Substitutions in an antibody Fv against a RimJ/RimL acetyltransferase

The target is a protein N-acetyltransferase of the RimJ/RimL family, from Actinomycetes.

Target sequence: MIWTVATATGRLVVREQLEPDDEPGLLELFAACDDWFEATTGGPSGPGDVQSLFYALPEGASFEDKRLFTIRDGEKIVGLIDAVLGHPHRTAVAVGLFLVAPSHRGRGVGAAVARVLLDEARESGLDTVTASAHNAWPPGQAFLRTLGFTVGPPAEPSGNRATAAGETPARRATLTLQP

Starting Fv, numbered sequentially along each chain: VH: QVQLQESGPGLVAPSQSLSITCTVSGFSSKDFPINWVRQPPGKGLEWLGMIIGGGTIHYNSALKSRLSISKDNSKSQVFLKMNSLHTDDTARYYCARFYFLTPQYWGQGTTVTVSS VL: DIVLTQSPASLSASVGETVTITCRASGNIKLFLAWYQQKQGKSPQLLVYYTSDPGDGVPSRFSGSGSGTQYSLKINSLQPDDFGSYYCQHATSSTTFGGGTKLEIK

Modelled complex:
């Protein structure tokens, strides 16, 4: 699926599903987001972080329910959203990653895209969105609060993705979607 | 040139452990997933597990209790260990490098026979 | 975990014929399906990835198609060197292979 989103930086395209040709652009996006990677994992991004988009799932989740979205400014990938439908329960969606390139931060791009996708989730009958915000990355916490999420205290990471050495505790954030 | 080579024990007794080393060259093991796959004689391919570039490990759920995968990036080596061997574990064992969810480059494989 | 069901399990065909092998997934695999050829005594070789993209150096007579849960490998104009086993494969946090199809020359 494809959405066109009007933003302060112009019209951006949100596209569902990654393809093999997207890997170079994702490597560039992740390198541009090394500030986030340094803060949350203790080091810069590498190819393994892009690979994790395809291989990582929460326990009990199915690949069929995984949703990967790119945010595009022309041909350039400027953002990425990683979500899993039906987790932790049938009418929920869990957002594992929401990145925006530094060139597009602070201009309402993330919020504009998130609102389009939240509206889609609501129209699909989902009632709950969960996300993680790293304690060491306050901009992520602020972003989620702007969208109406309740951001909880730092907690032990769940699953095997968050127990790697050098990673910081994450906060569970929850949004209830109203029909 | 991308190359993978498996090195294993050849013959192992039942109830013992198996250790296989995958030595890679032509790429950095920190950059690509490395998978372990086996093939019993005359049978199909069975995935055992993988270690991704960042070090996270995924196992075949049916074999998870007996498997251990690790790597040493400084030596360009990936390791497979399997405990409590049965004769059914007789197979050719492969390591393979993935590109975009697809094993693209395979080692030659090493045959492990589990027999008294 | 996704289960891949491959059919037929074996197939006999003559040089010059066109054959089709199918792979059915237990859930939607979103085009993330690959096909491999394995000749007797050799390692598997990539033929097709992402449903229809050819592997490096793979002849155009090998083609893949499909969507959702249903996928196919088509081999046009069989050559003597095409006999062997064929496997479909899907990967996520785990990797699964189809049971294989043995292609024999009549």
């Amino acid at each position: 699926m494809i959405w066109t989103v009007a933003t302060a930086t112009g019209r951006l395209v949100v596209r569902e599903q990654l393809e093999p040709d997207d890997e170079p652009g994702l490597l560039e996006l992740f390198a541009a987001c090394d500030d986030w990677f340094e803060a949350t994992t203790g080091g810069p991004s590498g190819p393994g972080d892009v690979q994790s988009l395809f291989y990582a799932l929460p326990e009990g989740a199915s690949f069929e329910d995984k949703r990967l979205f790119t945010i595009r400014d022309g041909e350039k990938i400027v953002g990425l959203i990683d979500a899993v439908l039906g987790h932790p329960h049938r009418t929920a969606v869990a957002v594992g990653l929401f990145l925006v390139a530094p060139s597009h931060r602070g201009r309402g791009v993330g919020a504009a895209v998130a609102r389009v996708l939240l509206d889609e989730a609501r129209e699909s009958g989902l009632d709950t969105v969960t996300a993680s915000a790293h304690n060491a990355w306050p901009p992520g916490q602020a972003f989620l609060r702007t969208l109406g999420f309740t951001v909880g205290p730092p907690a032990e990471p769940s699953g095997n993705r968050a127990t790697a050495a050098g990673e910081t505790p994450a906060r569970r954030a929850t949004l209830t979607l109203q029909p | 040139q991308v190359q993978l080579q498996e090195s294993g024990p050849g013959l192992v007794a039942p109830s013992q452990s198996l250790s296989i080393t995958c030595t890679v060259s032509g790429f950095s093991s920190k950059d690509f997933p490395i998978n372990w796959v086996r093939q019993p004689p005359g049978k199909g391919l069975e995935w055992l597990g993988m270690i991704i570039g960042g070090g996270t490990i995924h196992y075949n759920s049916a074999l998870k209790s007996r498997l251990s995968i690790s790597k040493d990036n400084s030596k360009s080596q990936v390791f497979l260990k399997m405990n409590s061997l049965h004769t059914d574990d007789t197979a050719r064992y492969y390591c393979a490098r993935f590109y975009f969810l697809t094993p693209q480059y395979w080692g030659q494989g090493t045959t492990v026979t589990v027999s008294s | 975990d996704i289960v891949l069901t491959q059919s037929p399990a074996s197939l006999s065909a003559s040089v010059g014929e066109t054959v089709t092998i199918t792979c059915r997934a237990s859930g939607n695999i979103k085009l993330f399906l690959a096909w491999y050829q394995q000749k007797q005594g050799k390692s598997p070789q990539l033929l097709v990835y992402y449903t229809s993209d050819p592997g490096d150096g793979v002849p155009s007579r090998f083609s893949g198609s499909g969507s959702g849960t249903q996928y196919s490998l088509k081999i046009n104009s069989l050559q003597p060197d095409d006999f062997g086993s064929y496997y479909c494969q899907h990967a996520t946090s785990s990797t699964t292979f189809g049971g294989g199809t043995k292609l024999e020359i009549k």

All structures and binding changes here come from a computer model's assessment of predicted interfaces, not from measurement.

1. What does heavy D31S + light K30N do to the starting design? Heavy Asp31, in CDR-H1, rests against target Pro47. Light Lys30, in CDR-L1, contacts target Phe63 and Glu64, hydrogen-bonds to Gln17 and the backbone of Phe63 and Lys66, and lies near the like-charged Arg67. Prediction: The variant is expected to be a much weaker binder. It cannot be placed reliably on the target, but asparagine may be too short for lysine's bonds to the target backbone.

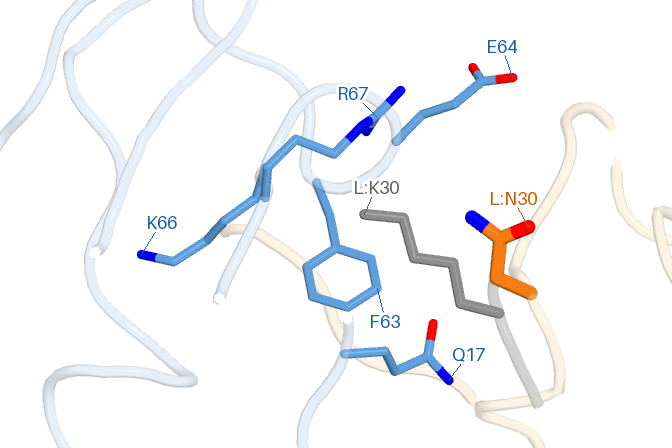
Light K30N is overlaid on the earlier pose, with the old side chain gray, the new one orange, and target Gln17, Phe63, Glu64, Lys66 and Arg67 blue. The close-ups each come from a single predicted structure, whose polar contacts are dashed; only those that persist from model to model count as bonds in the text.

2. How does heavy P33L + light K30R compare with the start? Heavy Pro33, in CDR-H1, sits against target Gln51 and Tyr55, and light Lys30 has the contacts just described. Prediction: This pair is predicted to bind worse, and its position is uncertain. Arginine keeps the charge, so losing proline's compact, rigid ring may be the greater cost.

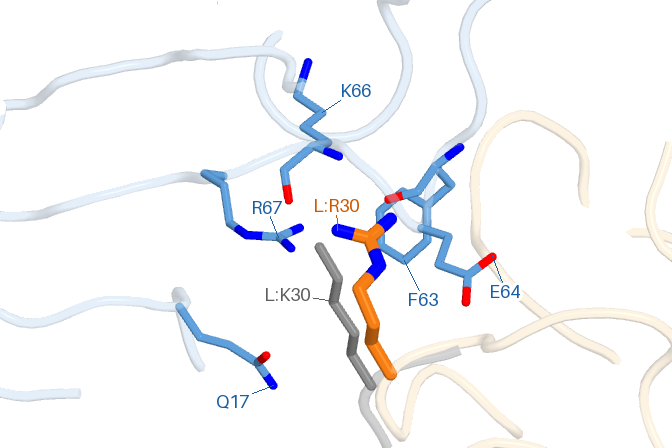
Light K30R is overlaid on the earlier pose beside target Gln17, Phe63, Glu64, Lys66 and Arg67.

3. What follows from heavy Y99L + light Y50G? Heavy Tyr99, in CDR-H3, grazes target Pro20 and Glu23. Light Tyr50, in CDR-L2, hydrogen-bonds to target Gln17 and covers Glu19 and Pro20. Prediction: A far weaker binder is expected, with no dependable arrangement of the complex. Glycine offers neither ring nor hydroxyl, a plausible cause, though the heavy substitution may contribute.

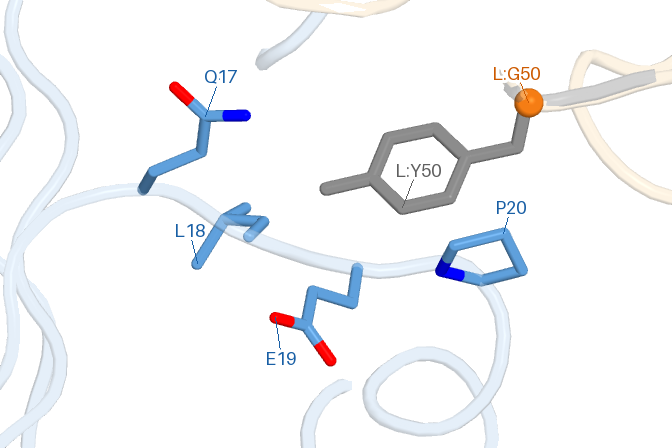
Light Y50G is overlaid on the earlier pose beside target Gln17, Leu18, Glu19 and Pro20.

4. What about heavy I57F + light Y50L? Heavy Ile57, in CDR-H2, has no consistent target contact, while light Tyr50 meets target Gln17, Glu19 and Pro20. Prediction: The variant is predicted to bind far worse, and its contacts cannot be assigned. Together with variant 3, this suggests that light position 50 needs more than a nonpolar side chain.

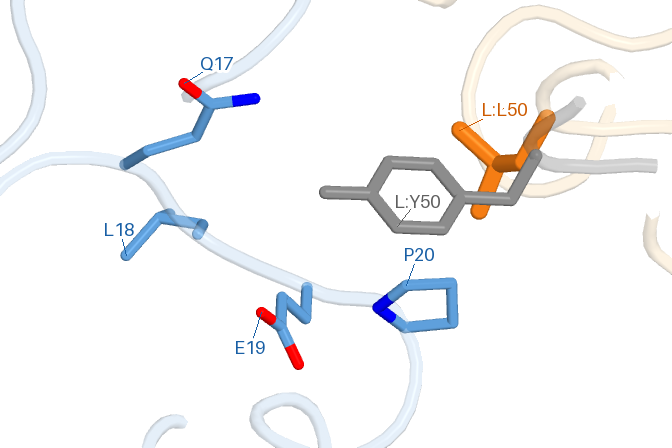
Light Y50L is shown with target Gln17, Leu18, Glu19 and Pro20.

5. How does CDR-H1 respond to heavy D31V + F32Y? Asp31 contacts target Pro47, and Phe32 just reaches target Gln51. Prediction: The result is expected to be a weaker binder than the start. Without a trustworthy structure, the cause remains open.

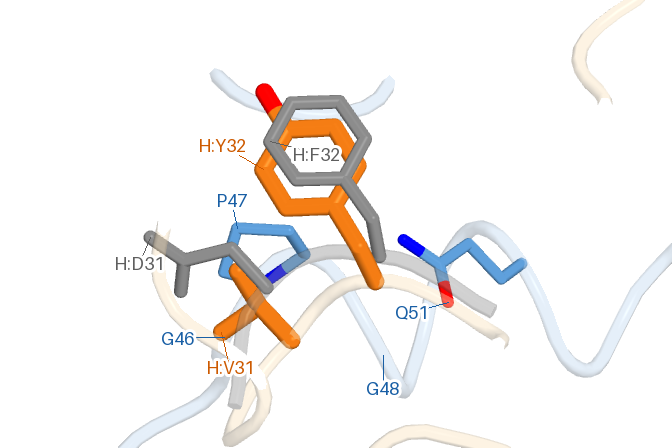
Heavy D31V + F32Y is overlaid on the earlier pose beside target Gly46, Pro47, Gly48 and Gln51.

6. What is the effect of heavy F100Y + light T92E? Heavy Phe100, in CDR-H3, lies against target Glu19, Pro20 and Phe54. Light Thr92, in CDR-L3, touches target Phe63. Prediction: It is predicted to bind much worse, with no reliable placement. Both substitutions bring more polar groups toward aromatic surfaces, where shedding water could be costly.

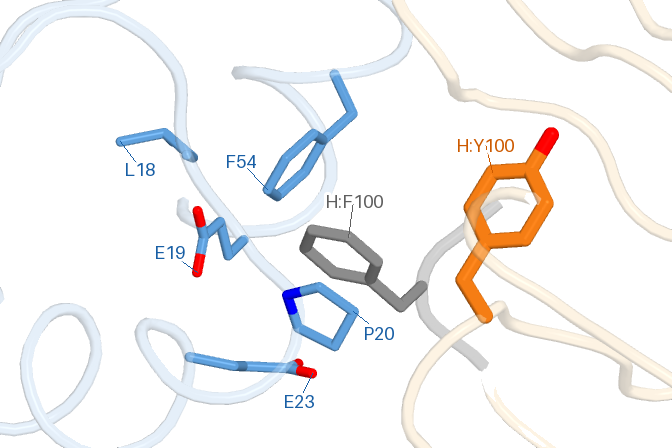
Heavy F100Y is overlaid on the earlier pose beside target Leu18, Glu19, Pro20, Glu23 and Phe54.

7. And heavy F100Y + light I29Q? The same heavy substitution now accompanies one at CDR-L1 Ile29, which brushes target Phe63. Prediction: Again a far weaker binder is expected, and the geometry is unresolved. Suspicion falls on the shared tyrosine, although neither variant tests it alone.

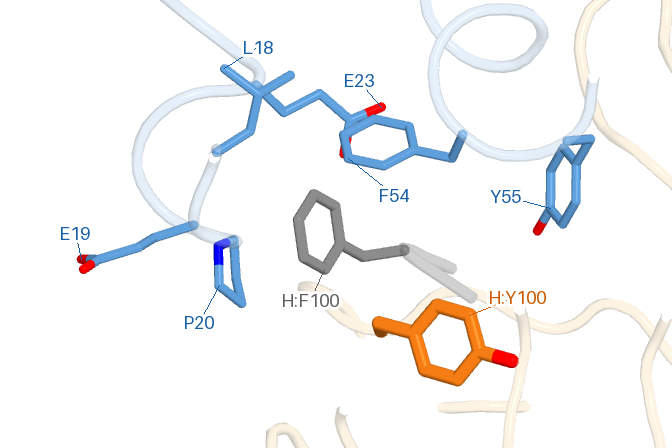
Heavy F100Y is overlaid on the earlier pose among target Leu18, Glu19, Pro20, Glu23, Phe54 and Tyr55.

8. What does heavy G53H + light D53Y do? Heavy Gly53, in CDR-H2, makes no lasting target contact, and light Asp53, in CDR-L2, skims target Pro20. Prediction: This variant is predicted to bind far better and becomes the best design so far, with both substitutions carried forward. Heavy His53 reaches target Gly48 and Ser52. Light Tyr53 covers target Pro20 and Asp21 and hydrogen-bonds to the latter. Heavy Phe32 also takes over from Pro33 against target Gln51. Both rings probably fill unused space, and removing a negative charge near an acidic target stretch may help.

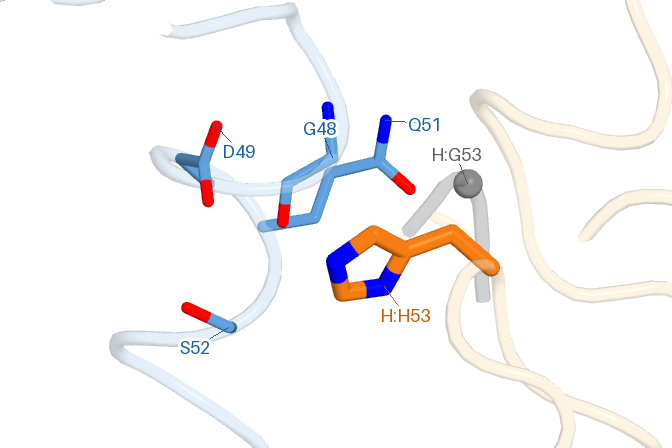
Heavy G53H is shown with target Gly48, Asp49, Gln51 and Ser52.

9. How does heavy D31N + light K30R affect this new design? Heavy Asp31 now only grazes target Pro47, Gly48 and Gln51. Light Lys30 lies along target Phe63 and Glu64, bonding to Gln17 and the backbone of Glu64 and Lys66. Prediction: It is predicted to bind about equally well and is not kept. Heavy Asn31 contacts target Pro47 and makes a backbone hydrogen bond to Gln51. Light Arg30 loses packing but bonds to target Gln17 and the backbone of Phe63 and Lys66, so gains and losses may cancel.

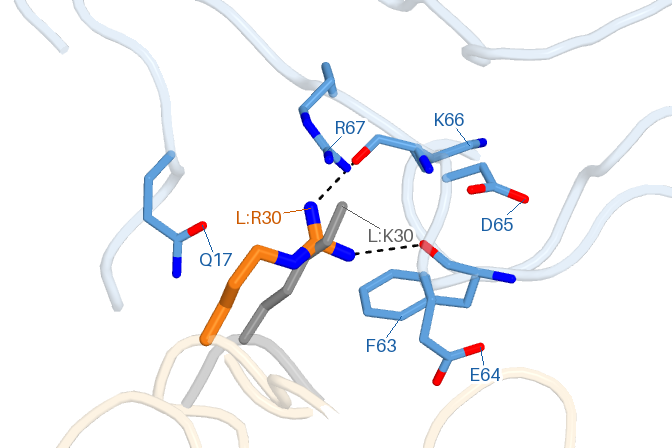
Light K30R is shown with target Gln17 and Phe63 through Arg67.

10. What happens with heavy I52L + light K30Q? Heavy Ile52, in CDR-H2, leans on target Tyr55, and light Lys30 sits as before. Prediction: A weaker binder than the best design so far is expected. Heavy Leu52 still meets target Tyr55. Light Gln30 bonds to target Gln17 and the Phe63 backbone but gives up Glu64 and Lys66. A long, positive side chain may suit the backbone carbonyls there, though leucine's shape could also matter.

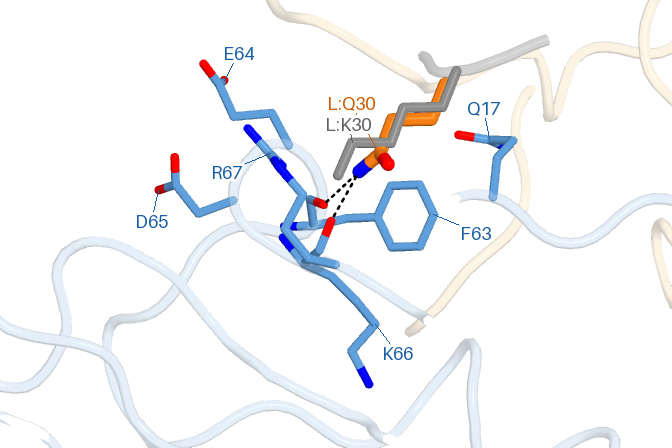
Light K30Q is shown with target Gln17 and Phe63 through Arg67.

11. Where does heavy Y99F + light G27S lead? Heavy Tyr99 now contacts target Glu23, Gln51 and Phe54, hydrogen-bonding to Glu23. Light Gly27, in CDR-L1, scarcely reaches target Glu64. Prediction: Binding is expected to be essentially unchanged, and the pair is not adopted. Heavy Phe99 retains the packing without the hydrogen bond, and light Ser27 stays peripheral. The ring seems to matter more than its hydroxyl.

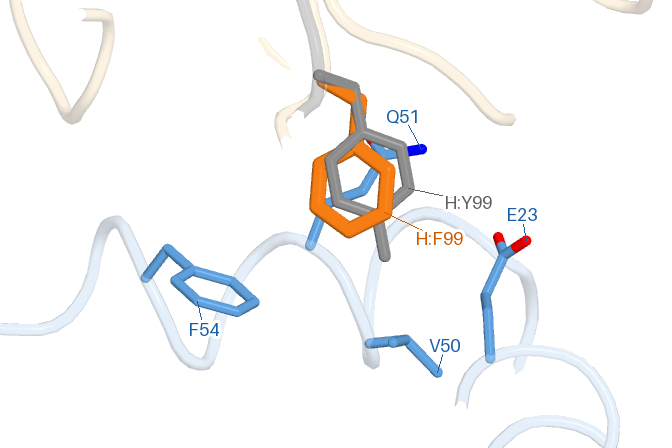
Heavy Y99F is shown with target Glu23, Val50, Gln51 and Phe54.

12. What comes of heavy F100W + light T92G? In the best design so far, heavy Phe100 only brushes target Pro20, while light Thr92 rests on target Phe63. Prediction: The variant is expected to be a stronger binder, and both substitutions carry forward. The Fv shifts, and heavy Trp100 spans target Leu18, Glu19, Pro20, Gln51 and Phe54, with a hydrogen bond to Glu23 and a backbone one to Gln51. Light Gly92 merely skims target Phe63 and Glu64. The broad indole, with its NH donor, plausibly helps, but glycine may also make room for the shift.

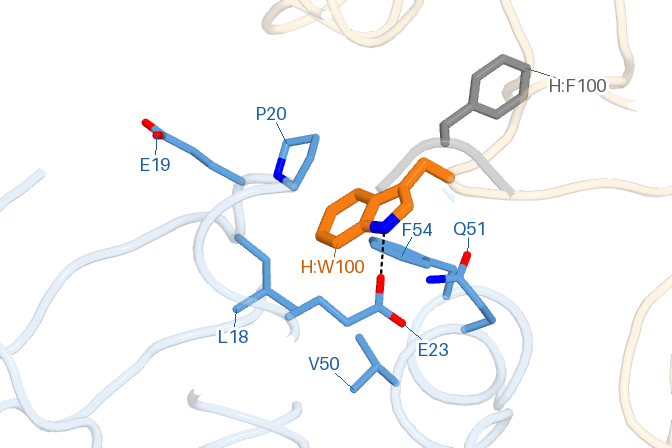
Heavy F100W is shown with target Leu18, Glu19, Pro20, Glu23, Val50, Gln51 and Phe54.

13. How does heavy I57T + light F32Y fare? Heavy Ile57 still has no regular target partner, and light Phe32, in CDR-L1, touches target Phe54 and Phe63. Prediction: It is predicted to bind much like the best design so far, which stays in place. Heavy Thr57 gains no contact, while light Tyr32 keeps target Phe63 and exchanges Phe54 for Gln17, apparently an even trade.

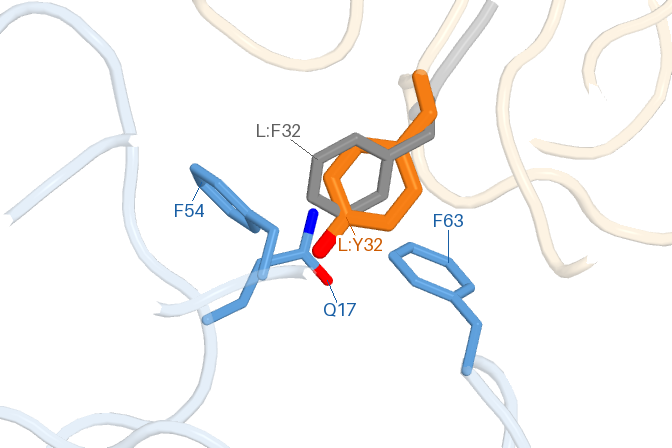
Light F32Y is shown with target Gln17, Phe54 and Phe63.

14. What about heavy F32M + light Y49T? Heavy Phe32 lies against target Gln51, and light Tyr49, a framework residue, against target Pro20. Prediction: The pair is predicted to bind far worse, leaving the new contacts unknown. Flat aromatic faces suit proline rings and glutamine amides, so losing either or both could explain the drop.

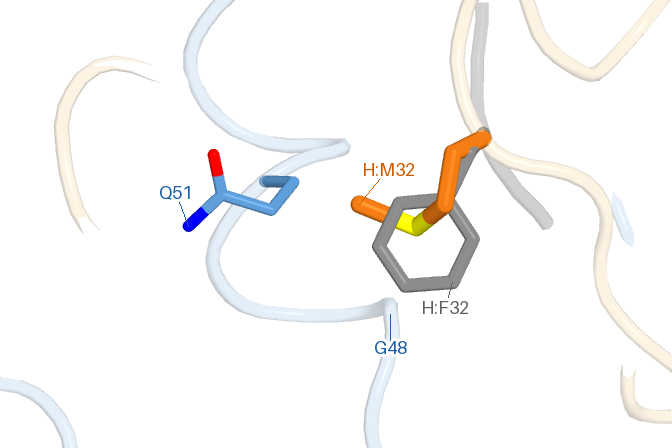
Heavy F32M is overlaid on the earlier pose beside target Gly48 and Gln51.

15. What does heavy W100V + light L31F do? Heavy Trp100 bridges the target's Pro20 and Phe54 regions, and light Leu31, in CDR-L1, grazes target Gln17. Prediction: A binder of similar strength is expected, and the best design so far stands. Heavy Val100 touches target Phe54 and makes a backbone hydrogen bond to Tyr55, while light Phe31 remains marginal. The Fv shifts: heavy Asp31 gains target Pro47 and Gln51, and heavy His53 gains target Gly48. Heavy Phe98 and Leu101 leave target Tyr55, and the leucine also leaves target Phe63. This rearrangement may compensate for the missing indole.

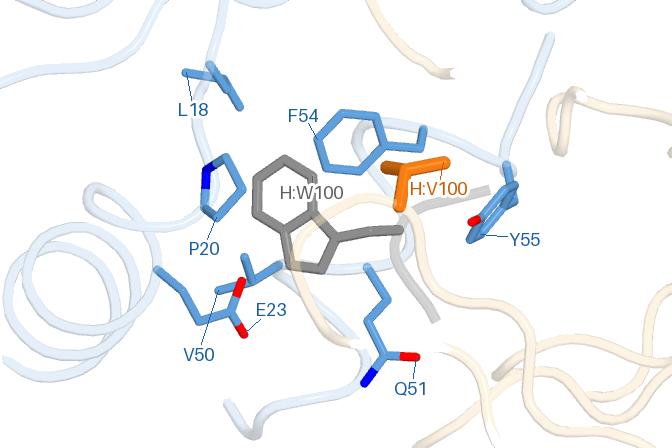
Heavy W100V is shown with target Leu18, Pro20, Glu23, Val50, Gln51, Phe54 and Tyr55.

16. What follows from heavy L101V + light A91I? Heavy Leu101, in CDR-H3, nestles among target Phe54, Tyr55 and Phe63. Light Ala91, in CDR-L3, just reaches target Phe63. Prediction: This variant is predicted to bind worse. Heavy Val101 keeps target Phe54 and Phe63 but loses Tyr55, and light Ile91 adds bulk without new contact. Valine is probably too short to span the aromatic cluster.

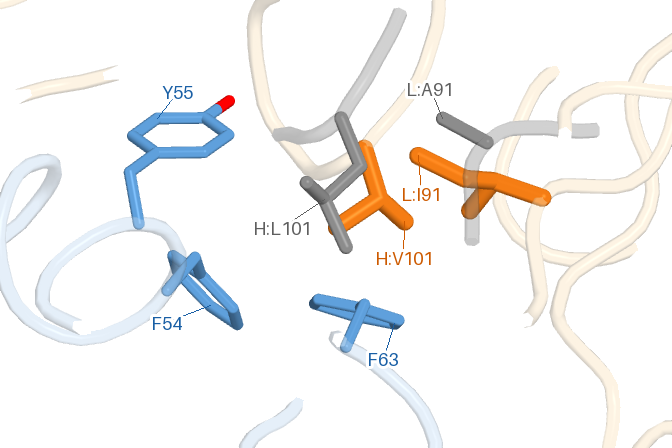
Heavy L101V + light A91I is shown with target Phe54, Tyr55 and Phe63.

17. How does heavy P33Q + W100Y compare? Pro33 contacts target Tyr55, and Trp100 packs broadly while bonding to target Glu23 and Gln51. Prediction: It is expected to be a weaker binder. Heavy Gln33 still touches target Tyr55. Heavy Tyr100 retains most of the packing and bonds to the target Glu19 backbone, but loses Glu23 and Gln51. Heavy His53 gains packing and a hydrogen bond at target Gly48, while light Tyr50 loses its bond to the target Leu18 backbone. Altered hydrogen bonding or a looser CDR-H1 could be responsible.

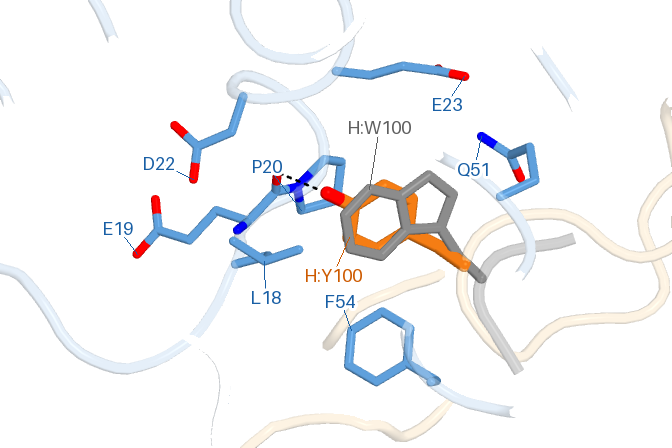
Heavy W100Y is shown with target Leu18, Glu19, Pro20, Asp22, Glu23, Gln51 and Phe54.

The best design overall is variant 12, carrying heavy G53H + F100W and light D53Y + T92G. It is predicted to bind far better than the start, and its interface is modelled with confidence.

Final Fv: VH: QVQLQESGPGLVAPSQSLSITCTVSGFSSKDFPINWVRQPPGKGLEWLGMIIHGGTIHYNSALKSRLSISKDNSKSQVFLKMNSLHTDDTARYYCARFYWLTPQYWGQGTTVTVSS VL: DIVLTQSPASLSASVGETVTITCRASGNIKLFLAWYQQKQGKSPQLLVYYTSYPGDGVPSRFSGSGSGTQYSLKINSLQPDDFGSYYCQHAGSSTTFGGGTKLEIK

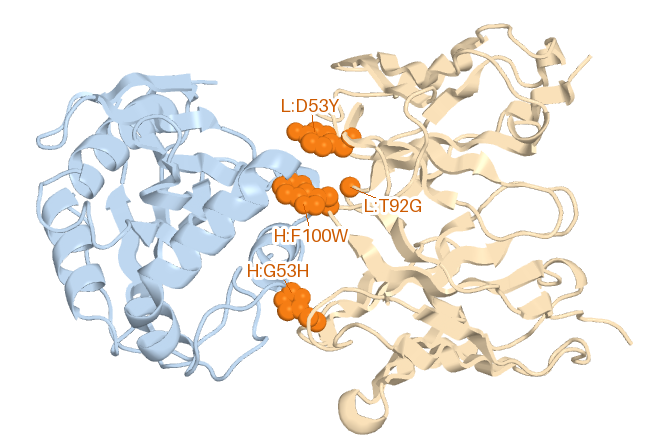
The final complex has the target in pale blue and the binder in pale orange, with side chains that differ from the start as orange spheres.

The predictions favor aromatic cover for the target stretch from Gln17 to Glu23. Light Tyr49, Tyr50 and Tyr53 gather around target Pro20, with light Tyr50 and Tyr53 adding hydrogen bonds. Heavy position 99 accepts tyrosine or phenylalanine. Tryptophan at heavy position 100 links this stretch to target Gln51 and Phe54, although a rearranged valine variant is predicted to do about as well.

For target Phe54, Tyr55 and Phe63, the favored partners are mostly nonpolar: heavy Pro33, Ile52, Phe98 and Leu101, and an aromatic ring at light position 32. Heavy Phe32 and His53 extend the cover to target Gln51 and Ser52. Light position 30 appears to prefer a long, positive side chain, despite nearby target Arg67.

The predictions argue against removing the rings at light positions 49 and 50 or heavy position 32, replacing heavy Pro33, shortening heavy Leu101, or placing tyrosine at heavy position 100 or glutamate at light position 92. Because every variant changes two residues, each single-position preference remains an inference.